The target is a Peptidase A2 domain-containing protein from Thermoprotei.

Target sequence: MRLGHGGEFTFKPVKWYVGHVWVEVIVGNLEGTARRSVKALVDTGATLTVLPRWLAEELGIKPHAVSRVETGAGVITMERGRAYVEIAGRGEVVPVLISDVIDKVLVGMTTLEVLELEVDPITGQLKERALMLYTAGVR

Starting nanobody binder, numbered sequentially along the chain: QLQLVESGGGLVQAGGSMRLSCAASGTLGISAFGWHRQAPGKQRELVAKIIGELIKYDDSVKGRFTISRDNTKNTVYLQMNSLKVEDTAVYYCAAGNYENPGGWYWGQGTQVTVSS

Predicted structure:
């Protein structure tokens, strides 16, 4: 098998950032019995983190639900599970989608938010970000 | 949007060979290619896929078919050797990218007919 780049790709976003943000992440199952360190792409256009199916299977992460997902090709259904995700020493159990068509993890916006991280639009790197708590009156 | 153009199908005798090609255009960042097939009255089934460095084949074609890709042309190939009548089907190119990781984009399909 000769693929050349081992799952690397060039992503040229046309939205609000000009480069690719790659990070090392640890992905694990809920039981804490398996985890794996992988290179992942930060994708601020994705609500949930997306795992390639090979990784979900290796870690024993079983989908328990499906989600409707809006894409450029319309609304589709994707399987959803839960996984431990750790970035820069910060880890949480988060919902994840499972994909049959990617080979690398995509880190979604909600994962960054719960880990108190965001993409610095100037440097293209992750930086700390406080959680937000806004109320509409008496809530 | 991702567009897929298939070529290479047709009629071939059993024991023969055929190569299918599929070029992807309109989007960079193709993470995956696949070939699926559908015989009359049957469900579409995976034949082969290549996702990053991972290659998988259906057991019925292993050793006879080879999937490969040319990243400079964004093209996937399926080399089919030792063809059997049972390989007769419409063959569909499929591709996936990181912008829409939820599913495959599909080509229009090309007929492969294996005669005895």
């Amino acid at each position: 098998m000769r693929l050349g780049h081992g799952g690397e790709f060039t992503f040229k976003p046309v939205k609000w950032y000009v480069g690719h943000v790659w990070v090392e992440v640890i992905v694990g199952n809920l039981e804490g019995t398996a985890r794996r360190s992988v290179k992942a792409l930060v994708d601020t256009g994705a609500t949930l983190t997306v795992l390639p199916r090979w990784l979900a299977e290796e870690l024993g992460i079983k989908p328990h639900a499906v989600s409707r997902v809006e894409t450029g090709a319309g609304v589709i259904t994707m399987e959803r599970g839960r996984a431990y995700v750790e970035i820069a020493g910060r880890g949480e159990v988060v919902p994840v989608l499972i994909s049959d068509v990617i080979d690398k993890v995509l880190v979604g916006m909600t994962t960054l938010e719960v880990l108190e991280l965001e993409v610095d639009p100037i440097t293209g790197q992750l930086k700390e970000r406080a959680l937000m708590l806004y109320t509409a009156g008496v809530r | 949007q991702l567009q897929l153009v298939e070529s290479g199908g047709g009629l071939v005798q059993a024991g023969g060979s055929m190569r299918l090609s599929c070029a992807a255009s309109g989007t960079l960042g193709i993470s995956a290619f696949g070939w699926h097939r559908q015989a009359p009255g049957k469900q579409r089934e995976l034949v082969a896929k290549i996702i990053g460095e991972l290659i998988k084949y259906d057991d019925s074609v292993k050793g006879r078919f080879t999937i490969s890709r040319d990243n400079t042309k964004n093209t996937v190939y399926l080399q089919m050797n030792s063809l059997k009548v049972e390989d007769t089907a419409v063959y569909y190119c499929a591709a996936g990218n990181y912008e829409n990781p939820g599913g495959w984009y599909w080509g229009q399909g090309t007929q492969v007919t294996v005669s005895s």

All structures here, and every gain, loss or unchanged result, are estimated by computation rather than measured.

What follows from P to V at position 101 in the binder's CDR3, where proline rests against target V50 and L106 and hydrogen-bonds through its backbone to target S99?

Prediction: The modelled interface is essentially unchanged, so the starting design remains the baseline. Valine keeps the backbone bond and lies against target M78 and I102 instead, apparently trading one hydrophobic patch for another.

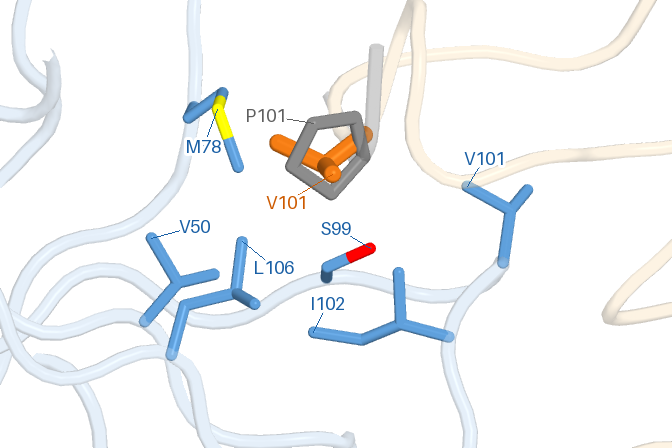
P to V at position 101, with the old side chain gray, the new one orange and target residues, including V50, M78, S99 and I102, blue. Each close-up shows one of several predicted models, with close polar atoms joined by dashes; only those that persist from model to model count as bonds in the text.

How about G to A at binder position 102, a CDR3 glycine that grazes target I76 and M78?

Prediction: This candidate is level with the baseline in silico, and glycine stays. The added methyl group meets both hydrophobic strand residues more fully, but perhaps buries too little to matter.

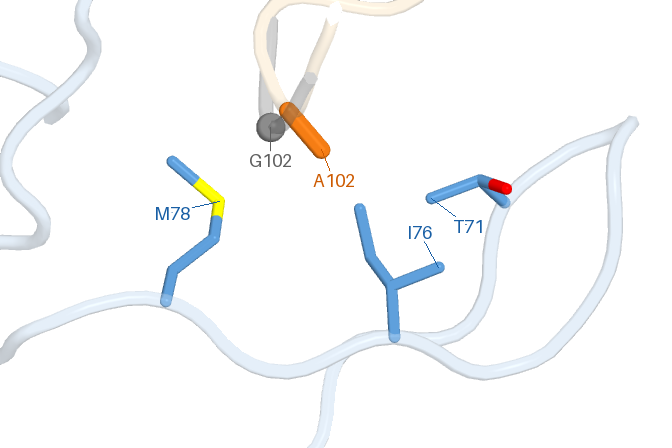
G to A at position 102, with target T71, I76 and M78.

What if the binder takes A to G at position 32 and G to Y at position 52? The CDR1 alanine sits against target V101, while the CDR2 glycine skims target D103.

Prediction: The modelled interface deteriorates sharply, with no reliable placement of the binder. Losing the methyl group may loosen the fit, or tyrosine may crowd the target loop; the pair cannot distinguish these.

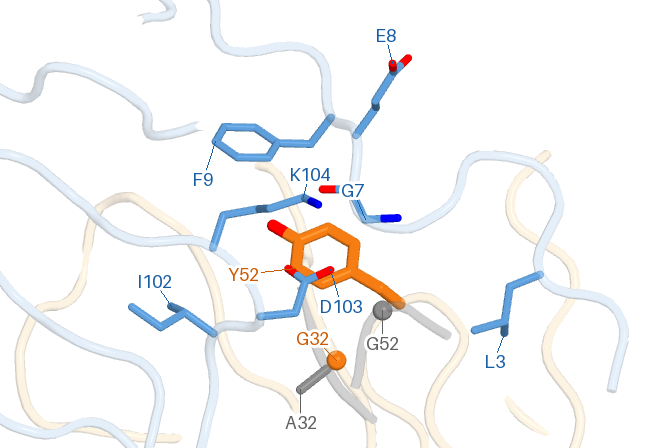
A to G at position 32 and G to Y at position 52, overlaid on the baseline pose near target I102, D103 and K104.

What does G to L at binder position 96 do, where the CDR3 glycine lightly brushes target V101?

Prediction: The candidate underperforms badly in silico, and its position on the target becomes uncertain. There may be no room for leucine, or CDR3 may need glycine's backbone freedom.

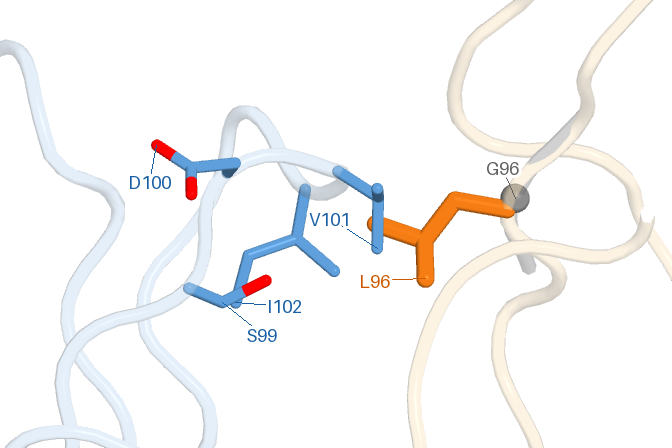
G to L at position 96, overlaid on the baseline pose beside target S99, D100, V101 and I102.

How does the binder fare with G to W at position 29 and I to V at position 51? The CDR1 glycine has no consistent partner, and the CDR2 isoleucine contacts target I102 and D103.

Prediction: It outperforms the baseline in silico, and both substitutions carry forward. Tryptophan lies against target H20 and W22, while valine keeps isoleucine's partners and adds target V101. The smaller branched side chain may seat the target loop better, though neither substitution is tested alone.

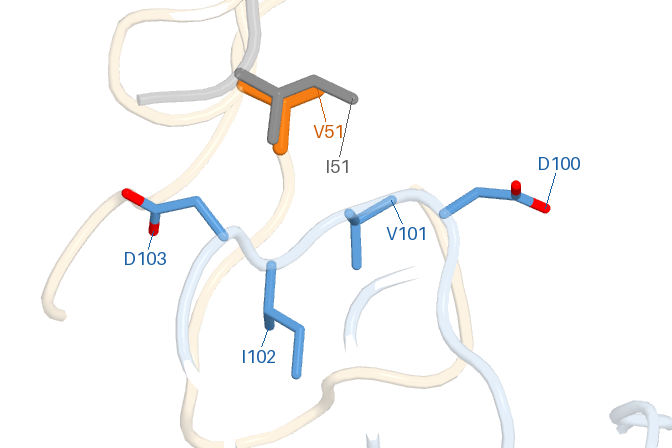
I to V at position 51, with target D100, V101, I102 and D103.

What about L to M at binder position 28, a CDR1 leucine without lasting target contact?

Prediction: The modelled interface holds about steady, and leucine is retained. Methionine finds no regular partner either, which probably explains the tie. Elsewhere, binder K49 gains a salt bridge to target D100, while binder P101 loses target V50.

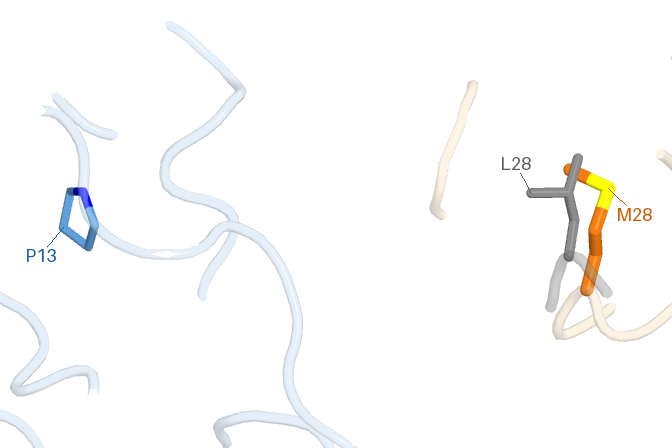
L to M at position 28, with target P13.

What comes of W to A at position 29 together with N to T at position 97? The binder's tryptophan leans on target H20 and W22, and its CDR3 asparagine just reaches target I102.

Prediction: The modelled interface improves, making this the baseline. Alanine has no stable contact, and threonine only grazes target V101 and I102. Binder K49 gains a hydrogen bond to the backbone of target D100, while binder Y98 loses its bond to the backbone of target K104 and its contact with target L106. These shifts do not readily explain the gain.

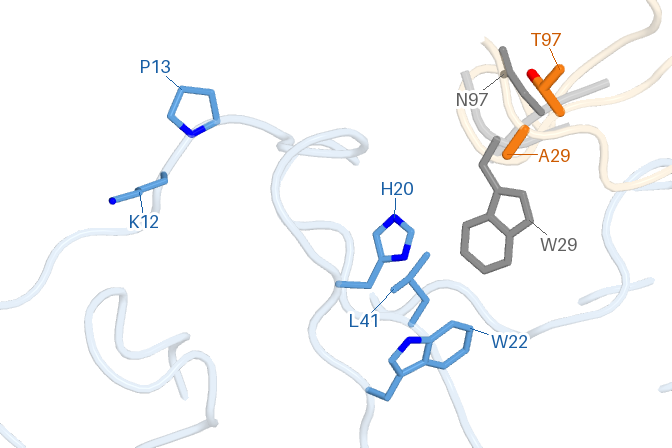
W to A at position 29 and N to T at position 97, with target H20, W22 and L41.

What happens with S to V at position 31 and Y to A at position 98? Binder S31 hydrogen-bonds to the backbone of target V101 and contacts target I102. Binder Y98 lies against target W16, I102 and K104 and hydrogen-bonds to target D103.

Prediction: In silico, the candidate underperforms by a wide margin. The binder shifts, leaving valine only faintly touching target V101 and I102, and alanine target I102. Binder K56 gains a salt bridge to target E57, but binder K49 loses its bond to target D100. Removing both hydroxyl groups plausibly releases the target loop.

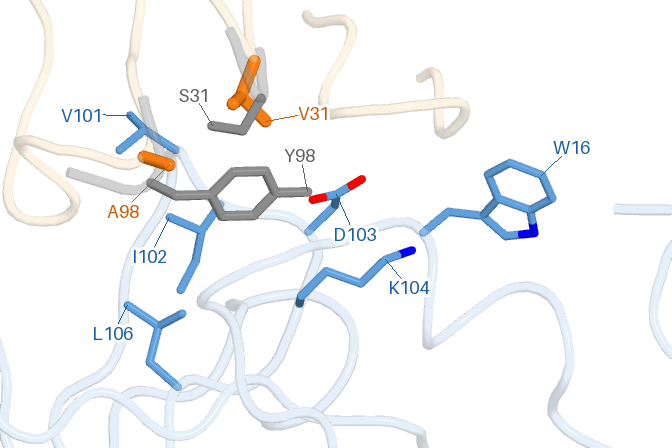
S to V at position 31 and Y to A at position 98, with target W16, V101, I102, D103 and K104.

How does the binder respond to G to R at position 52 and G to L at position 102? The first glycine brushes target D103, the second target I76 and M78.

Prediction: The modelled interface deteriorates severely, and no dependable arrangement emerges. Arginine could in principle pair with aspartate, but either bulky side chain may be too large for its site.

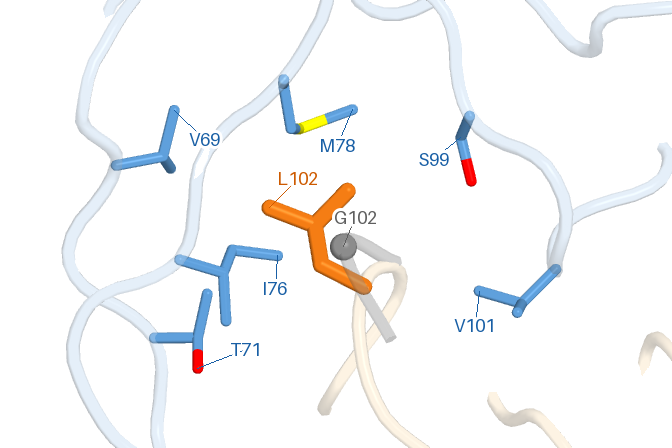
G to L at position 102, with target V69, T71, I76 and M78.

What about T to N at position 97 with N to G at position 100, both in the binder's CDR3? Threonine makes glancing contact with target V101 and I102, and asparagine with target T71, A73 and V101.

Prediction: This pair greatly underperforms in silico, without a trustworthy docking position. Such light contacts explain little; undoing the threonine substitution or adding a flexible glycine may unsettle CDR3's shape.

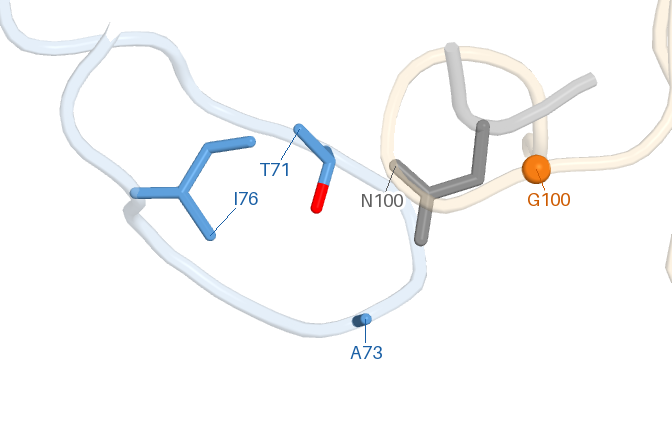
N to G at position 100, with target T71, A73 and I76.

Where do V to Y at position 51 and Y to R at position 98 lead? Binder V51 nestles against target V101, I102 and D103, while binder Y98 contacts target W16, I102 and K104 and bonds to target D103.

Prediction: The modelled interface deteriorates steeply, leaving the binder's placement unresolved. A ring may overfill valine's space, or arginine may be repelled by target K104.

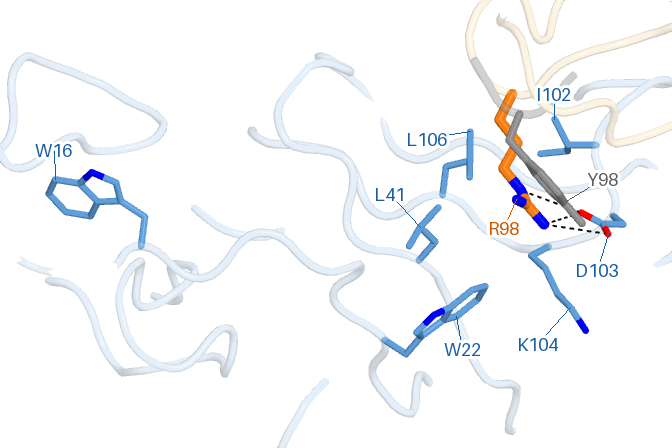
Y to R at position 98, with target W16, I102, D103 and K104.

And Y to N at binder position 98 alone, replacing the tyrosine that meets target W16, I102 and K104 and bonds to target D103?

Prediction: The candidate outperforms the baseline in silico and replaces it. Asparagine gives up target W16, keeps I102 and K104, and hydrogen-bonds to both the side chain and backbone of target D103. Binder S31 gains contact with that aspartate, although binder V51 and P101 lose target I102, and binder K49 loses its bond to the backbone of target D100. A short amide seems to fit this loop's polar groups better than a long aromatic side chain.

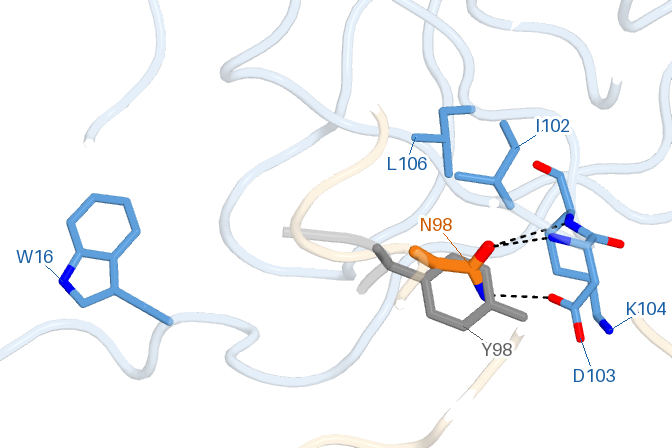
Y to N at position 98, with target W16, I102, D103 and K104.

What is the effect of V to A at position 51 and G to P at position 103? The binder's valine now rests on target D103, and its CDR3 glycine skims target V101.

Prediction: The modelled interface deteriorates greatly. Alanine only grazes target W54, in a helix, while proline meets target A73. Alanine may be too short to support the target loop, and proline may distort CDR3.

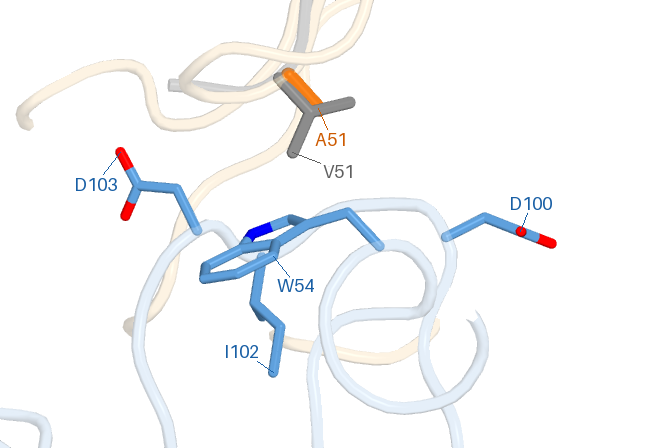
V to A at position 51, with target W54, D100, I102 and D103.

How do T to V at position 97 and P to L at position 101 fare? The binder's threonine lightly touches target V101 and I102; its proline contacts target L106 and bonds through its backbone to target S99.

Prediction: Together they underperform heavily in silico, yielding no convincing complex. Since valine is tolerated at binder position 101 in the starting design, leucine's bulk or the missing threonine hydroxyl seems a likelier cause than losing proline.

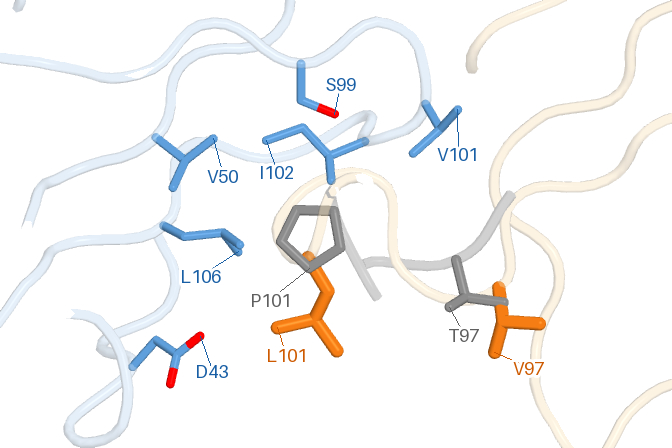
T to V at position 97 and P to L at position 101, overlaid on the baseline pose near target V50, S99, I102 and L106.

What does A to W at binder position 29 bring, where alanine has no regular target partner?

Prediction: The candidate underperforms in silico, so alanine stays. Tryptophan reaches target H20, W22 and L41, so lost contact at this position cannot explain the result. Accommodating the ring may compromise the fit elsewhere.

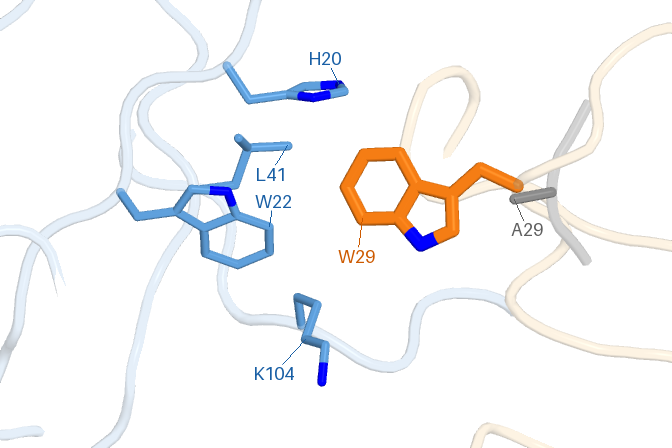
A to W at position 29, with target H20, W22, L41 and K104.

The best design overall far outperforms the start in silico, with moderate confidence in its predicted interface. It carries G to A at position 29, I to V at position 51, N to T at position 97 and Y to N at position 98.

Final sequence: QLQLVESGGGLVQAGGSMRLSCAASGTLAISAFGWHRQAPGKQRELVAKIVGELIKYDDSVKGRFTISRDNTKNTVYLQMNSLKVEDTAVYYCAAGTNENPGGWYWGQGTQVTVSS

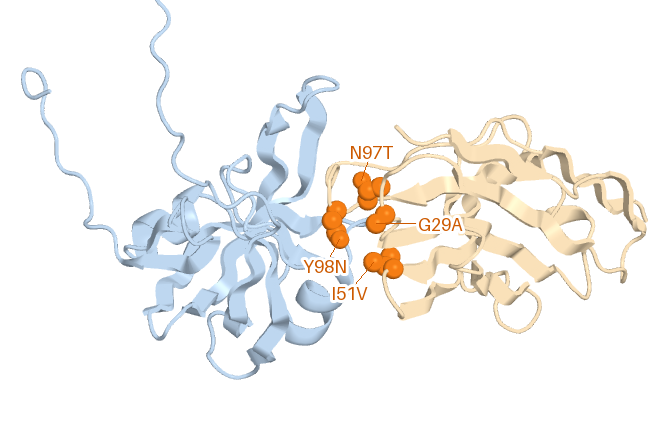
The final complex, with the target pale blue, the binder pale orange and side chains that differ from the start as orange spheres.

The predictions favor a binder that holds the target's loop from D100 to K104, largely through compact side chains. Binder S31 hydrogen-bonds to the backbone of target V101, binder N98 bonds to target D103, and binder K49 offers a positive charge to target D100. Nonpolar binder residues surround these bonds: A32 and W104 against target V101, V51 against target D103, L54 against target W54, and P101 against target L106, with its backbone bonded to target S99.

On the binder, they also favor alanine over tryptophan at position 29, glycine at 96, and glycine or alanine at 102. Paired substitutions suggest, less firmly, keeping binder G52, T97, N100 and G103 and a modest branched side chain at 51. The predictions argue against putting bulk where glycines approach the target, or stripping the hydrogen-bonding groups from binder positions 31 and 98 together.